# Antibody Fv design against a DUF4936 family protein

Target, a DUF4936 family protein from Undibacterium (possibly one domain of it): MDCYIYYKAPEASSRQVQVCVQRLFRYLLDHHAVMNNAPLQMPILQRRPESEHGVQTWMEVYRNIPENFAHLAQDAAIASGIIEFLVGDRRLEYFIDADGN

Starting Fv: VH: QVQLPESGPRLVKPSETLSLTCSVSGELRIQLLELDTWIRQHPGKGLEWIGNIYHSGLAIYSPSLKTRLTISIDTSKNQFYLRLNSATAADTAVYYCARAIDLASKDEIGDDGLNVWGQGTTVTVSS VL: DIVMTQSPLSLPVTPGEPASISCRSSQSVNFSESFVALDWYLQKPGQSPQLLIYLASYRASGVPDRFSGSGSGTYFTLKISRVEAEDVGVYYCMQSLQAPNTFGQGTKVEIK

The site centers on a helical stretch of the target from Arg15 to Val34. The starting light chain covers the Gln18–Phe25 face and reaches the strand at Leu45. The heavy chain pairs aspartates with target Arg23 and lies against Tyr27, Asp30 and a second helix at Ala79 and Ser80.

Numbering runs sequentially along each chain, and the parent is the best design at that point. All structures and changes in binding described here are predictions, not measurements.

## The heavy-chain loops and their surroundings

One mutant combines heavy L33I and S105A. Leu33 rests on target Tyr27, Ala79 and Ser80, while Ser105 grazes Gln16. Predicted binding is about unchanged, and the parent stays. Ile33 keeps the leucine's partners and adds Arg23 and Ala76, and Ala105 makes no lasting contact. Touching more residues here brings no evident benefit.

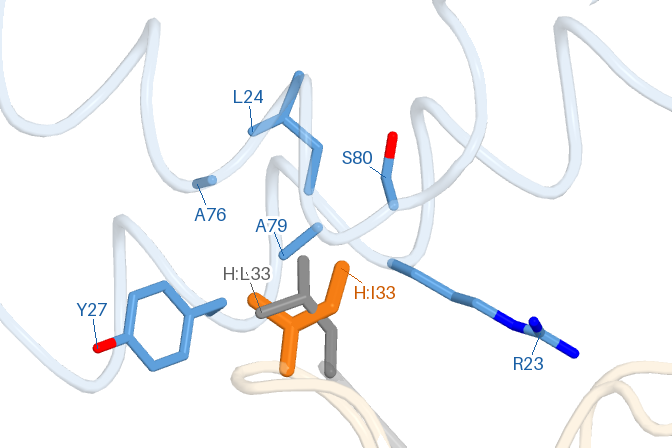
Heavy L33I near target Arg23, Tyr27, Ala79 and Ser80, with the old side chain gray, the new one orange and target residues blue. These views use one predicted model apiece and draw its polar contacts as dashes; the text counts only contacts that most of the models share.

Heavy L33M alters the same leucine, together with light S34G, which replaces a serine hydrogen-bonded to the backbone of target Leu45. The calculation again has no real preference. Met33 reaches the same residues as isoleucine did, while Gly34 loses contact, suggesting that the serine's bond is dispensable.

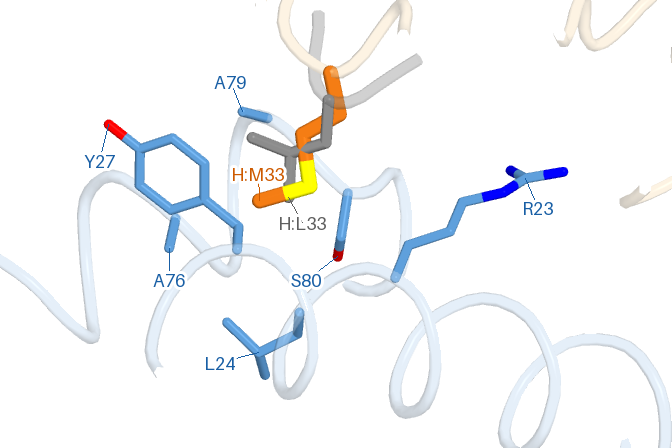
Heavy L33M among target Arg23, Tyr27, Ala76, Ala79 and Ser80.

Heavy L33Q and Y54I are combined with light S96E. Besides Leu33, these replace Tyr54, which lies on target Tyr27 and hydrogen-bonds to Asp30, and Ser96, which hydrogen-bonds to Arg26. This mutant is a far poorer predicted binder and is dropped. Its placement on the target is too uncertain to read contacts from, so no single substitution can be blamed.

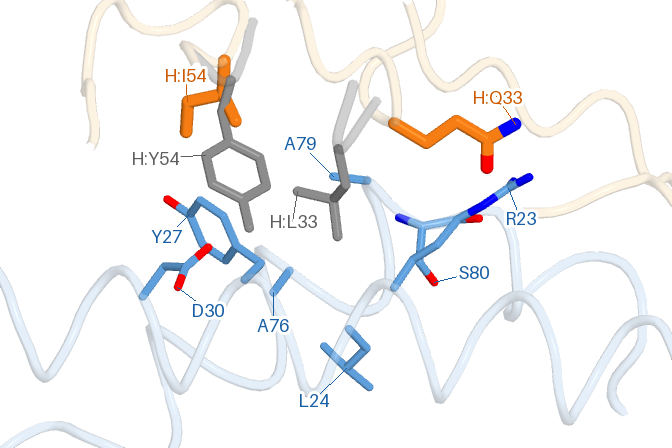
Heavy L33Q and Y54I, laid onto the parent's pose, near target Tyr27, Asp30, Ala79 and Ser80.

In CDR-H3, heavy E108D and I109E replace a glutamate that brushes target Gln16 and an isoleucine lying against Arg15. The predicted effect is neutral, so neither is kept. Glu109 forms a salt bridge with Arg15 and a backbone hydrogen bond to Gln16, while Asp108 stays marginal. The new charge pair may only repay the lost packing and the cost of shedding water.

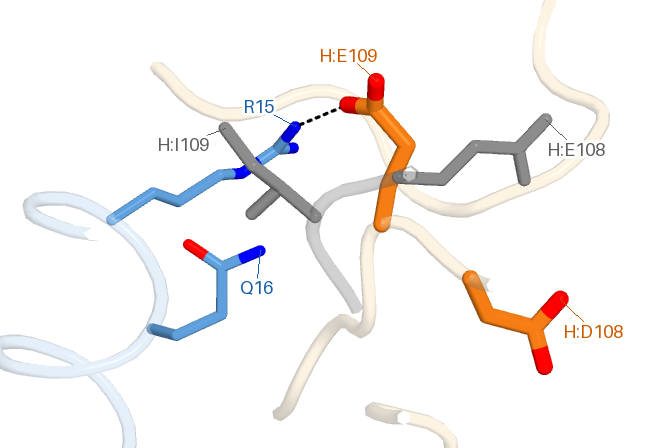
Heavy I109E and E108D beside target Arg15 and Gln16.

## The light-chain loops and the strand edge

Light E33N changes a residue with no stable target contact, and light S96T changes the serine bonded to target Arg26. The pair is predicted to strengthen binding and is carried forward. Thr96 preserves both hydrogen bonds, Asn33 grazes Ile44, and light Ser32 gains a bond to the Pro43 backbone. CDR-L1 may sit better without the charge, though the two substitutions are not tested separately.

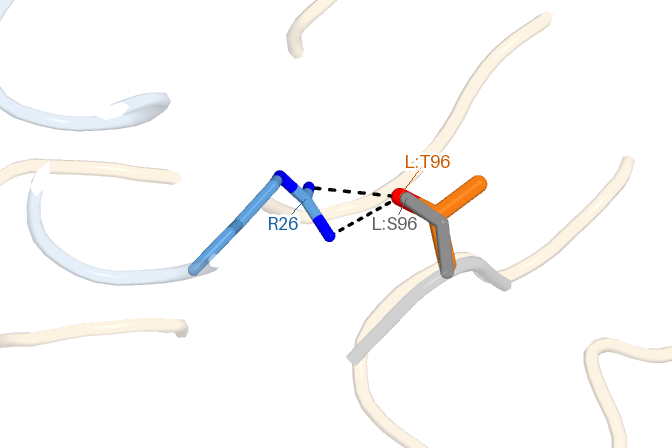
Light S96T next to target Arg26.

Heavy G110E, at a position off the target, accompanies light Y54W, at a framework tyrosine hydrogen-bonded to target Arg15. The mutant comes out level in the prediction and is set aside. Neither new residue holds a contact, and light Phe35 loses its packing on Val21 and Phe25. The contacts do not explain why these losses cost so little.

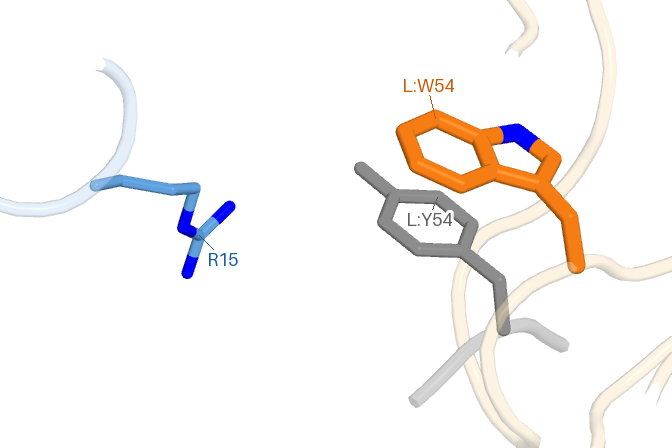
Light Y54W near target Arg15.

Heavy H55Y, also without a stable contact, is paired with light S34I, at the serine bonded to the target Leu45 backbone. The calculation favors this mutant, which becomes the parent. Ile34 packs against Gln18 and Leu45, light Asn33 now supplies a bond to the Leu45 backbone, and light Tyr58 bonds to Gln18. Gaining nonpolar contact while still satisfying the strand is a plausible reason. Tyr55 stays off the target, but an indirect contribution is possible.

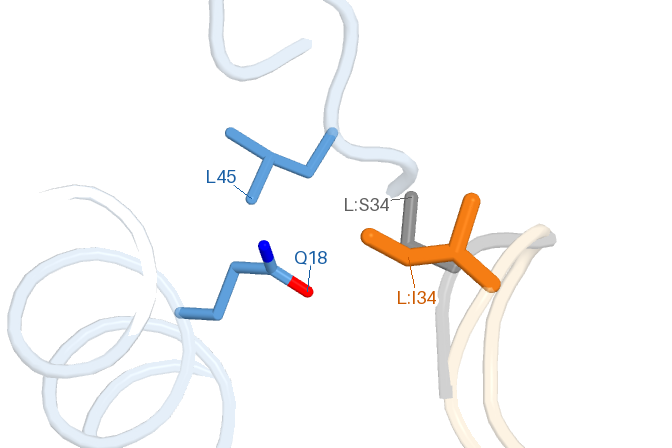
Light S34I with target Gln18 and Leu45.

Light N33R and R59T replace that asparagine, which also rests on target Ile44, and an arginine with a backbone hydrogen bond to Arg15. The predicted effect is negative, and both are discarded. Arg33 makes no lasting contact, Thr59 only skims Arg15, and the Gln18 contacts of light Ile34 and Tyr58 disappear. A long, charged side chain probably suits the strand edge less well than a short amide, although R59T may share the blame.

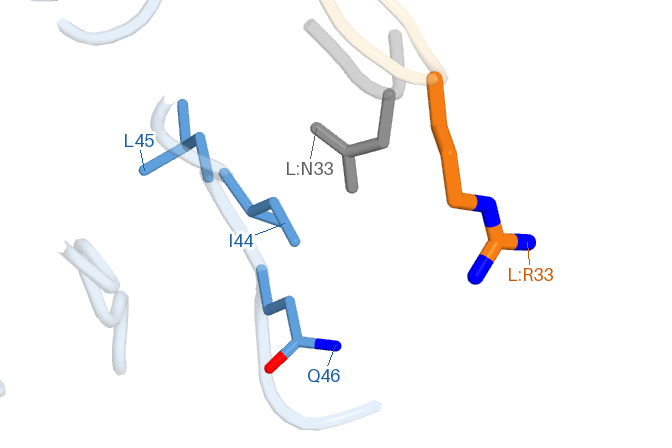
Light N33R beside target Ile44, Leu45 and Gln46.

## The central helix and its flanks

Heavy A59L and D102S come with light F31Y. Ala59 brushes target Val34, Asp102 forms a salt bridge with Arg23, and Phe31 nestles among Gln22, Phe25, Arg26, Leu29 and Met42. Predicted binding holds steady, leaving the parent in place. Leu59 remains peripheral, Ser102 hydrogen-bonds to Arg23, and Tyr31 bonds to Gln22 but loses Met42. The salt bridge therefore appears replaceable, at least in this combination.

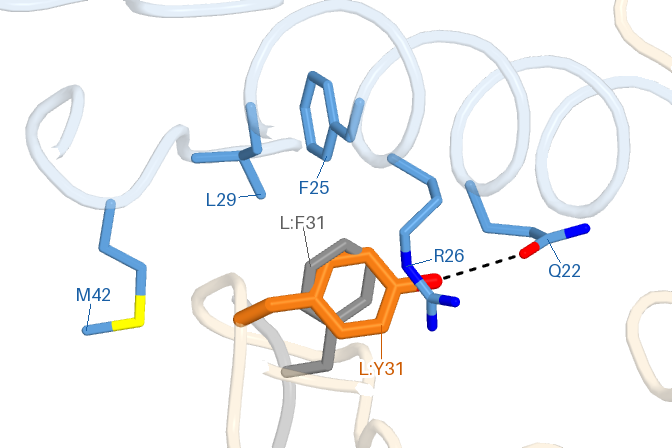
Light F31Y among target Gln22, Phe25, Arg26, Leu29 and Met42.

Another mutant carries heavy Y54D and A104W with light F35W. Tyr54 contacts target Tyr27 and Asp30, Ala104 touches Phe85, and Phe35 covers Gln18, Val21, Gln22 and Phe25. It is neither favored nor disfavored by the calculation and is not kept. Asp54 bonds to His31, Trp104 adds Cys20, and Trp35 keeps the phenylalanine's partners while adding Leu45 and a bond to the Gln18 backbone. These gains may offset the loss of the tyrosine's packing.

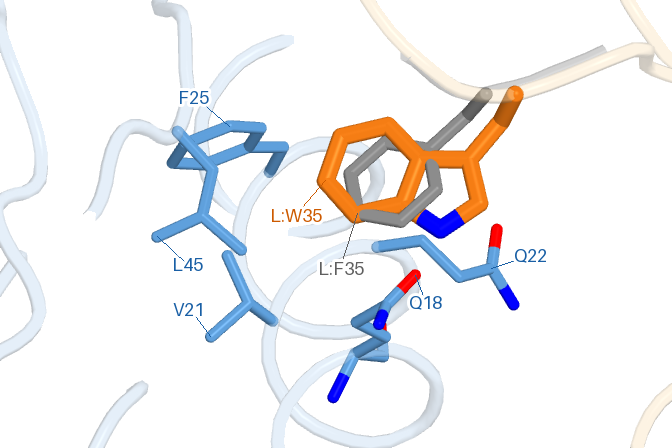
Light F35W against target Gln18, Val21, Gln22, Phe25 and Leu45.

Heavy L33Y and D112Y are joined by light S32L. Leu33 lies on target Tyr27, Ala79 and Ser80, and Asp112 bonds to Gln22 and pairs with Arg23. Ser32 touches Phe25 and Met42 and bonds to the Pro43 backbone. The mutant falls far behind in the prediction and is rejected. Tyr33 bonds to Arg23 but leaves Tyr27, Tyr112 hardly reaches the target, and Leu32 retains only Phe25. Light Asn33 also loses the strand, so the cost may come from both chains.

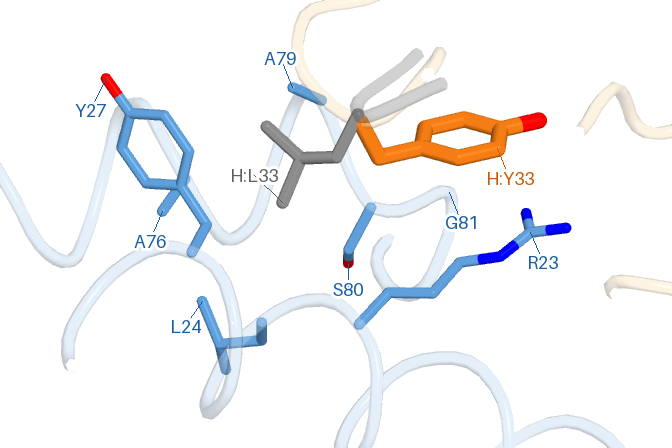
Heavy L33Y near target Arg23, Tyr27, Ala79 and Ser80.

Heavy D102N and light S32H revisit the aspartate paired with target Arg23 and the serine bonded to Pro43. They are predicted to weaken binding greatly, and the parent stands. Asn102 still hydrogen-bonds to Arg23, but His32 touches only Ile44, and light Phe31 loses Gln22 and Arg26. Since a neutral serine at heavy 102 was tolerated, crowding at light 32 is the likelier cause, consistent with the leucine mutant.

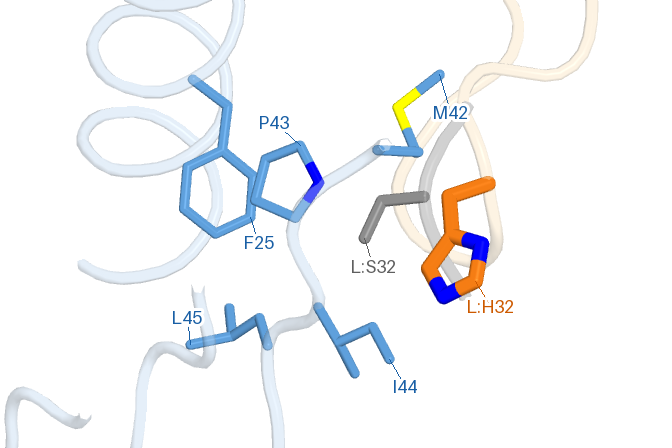
Light S32H near target Phe25, Met42, Pro43 and Ile44.

Heavy S105F replaces a serine now grazing target Phe85, and light F31W enlarges the ring set among Phe25, Leu29 and Met42. The result is a poorer predicted binder, which is not kept. Phe105 merely brushes Glu84. Trp31 retains every partner, but light Ser32 loses Phe25 and light Asn33 loses Ile44, hinting that the double ring displaces its neighbors.

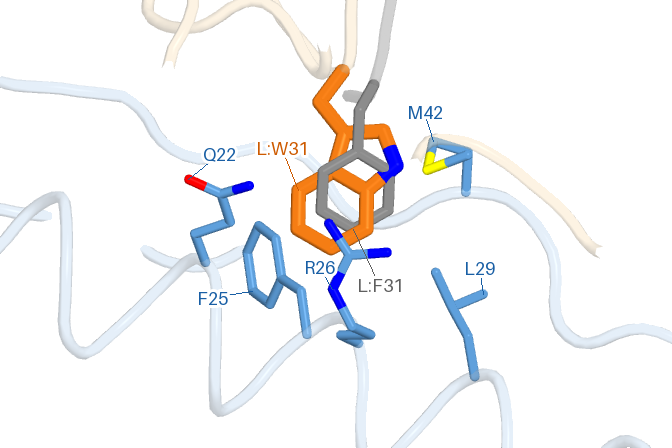
Light F31W among target Gln22, Phe25, Arg26, Leu29 and Met42.

Heavy L33W and S56N are tested with light F35I. Leu33 and, faintly, Ser56 touch target Tyr27, while Phe35 spans Gln18 to Phe25. The calculation disfavors the combination, so the parent remains. Trp33 contacts only Arg23 and Ser80, Asn56 bonds to Tyr27, and Ile35 gives up Val21 and Phe25. Too much bulk at heavy 33 and too little reach at light 35 could each contribute.

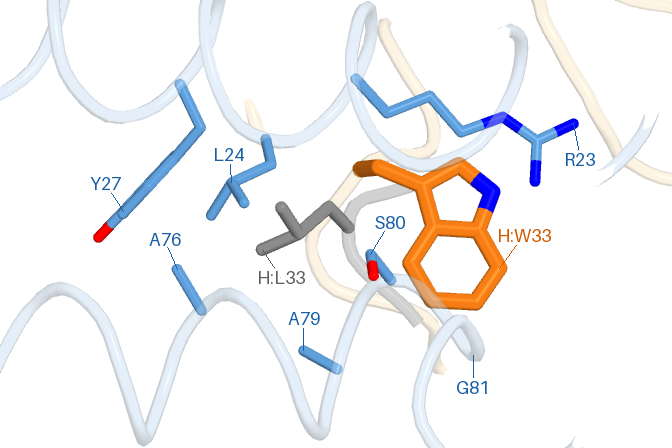
Heavy L33W near target Arg23, Tyr27, Ala79 and Ser80.

Heavy L33A, L58V and A100F alter the leucine on target Tyr27, Ala79 and Ser80, a leucine on Asp30, His31 and Val34, and an alanine with no stable contact. This mutant comes out ahead in the prediction and is adopted. Ala33 keeps only Ala79, Val58 keeps His31 and Val34, and Phe100 packs against Arg23. Heavy Tyr54 and Ser56 both gain contact with His31. The smaller residues may let the chain settle while the new ring covers the arginine, but their separate contributions are unknown.

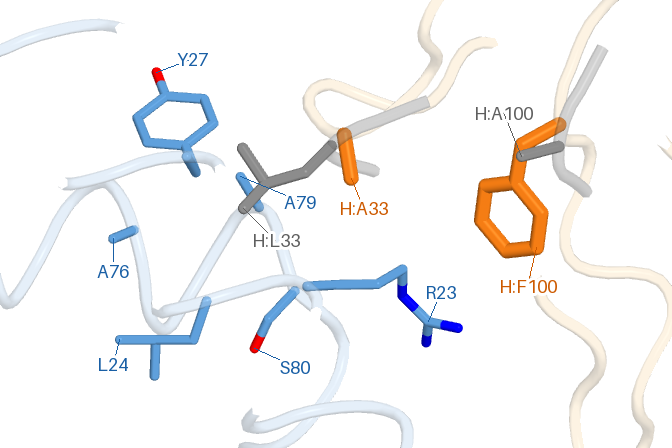
Heavy L33A and A100F around target Arg23, Tyr27, Ala79 and Ser80.

## The complete interface

The best design carries heavy L33A, H55Y, L58V and A100F with light E33N, S34I and S96T. It is a far better predicted binder than the starting Fv, and its interface is modelled with confidence.

Final Fv: VH: QVQLPESGPRLVKPSETLSLTCSVSGELRIQLAELDTWIRQHPGKGLEWIGNIYYSGVAIYSPSLKTRLTISIDTSKNQFYLRLNSATAADTAVYYCARFIDLASKDEIGDDGLNVWGQGTTVTVSS VL: DIVMTQSPLSLPVTPGEPASISCRSSQSVNFSNIFVALDWYLQKPGQSPQLLIYLASYRASGVPDRFSGSGSGTYFTLKISRVEAEDVGVYYCMQTLQAPNTFGQGTKVEIK

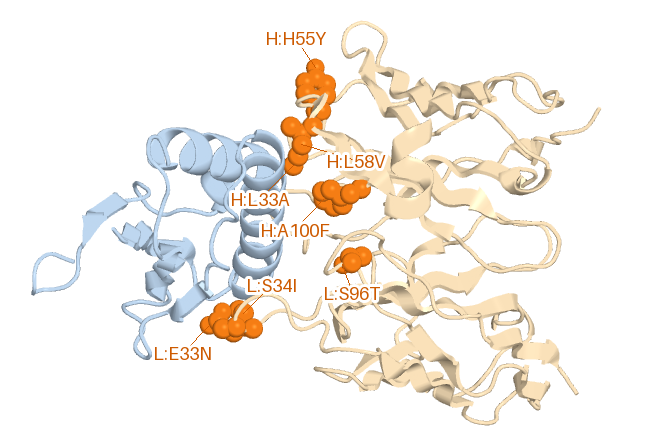
The final complex, with the target pale blue, the binder pale orange and side chains that differ from the start as orange spheres.

The predictions favor a close fit of CDR-L1 between the target's helix and strand. That means a single aromatic ring at light 31, an aromatic at light 35, and a nonpolar isoleucine at light 34 against target Leu45. Small polar residues at light 32 and 33 satisfy the target backbone at Pro43 and Leu45, and threonine at light 96 holds target Arg26.

On the heavy chain, the favored arrangement surrounds target Arg23 with Phe100 and polar partners such as Asp102. Compact aliphatic residues sit at heavy 33 and 58, and heavy Tyr54 lies over target Tyr27, Asp30 and His31.

Judging from mutants with several substitutions each, the predictions argue most against bulk at light 32 and aromatics at heavy 33. They also caution against arginine at light 33, tryptophan at light 31 and losing the ring at light 35. Extra contacts around target Arg15 or Phe85 bring no net predicted gain in the combinations tried.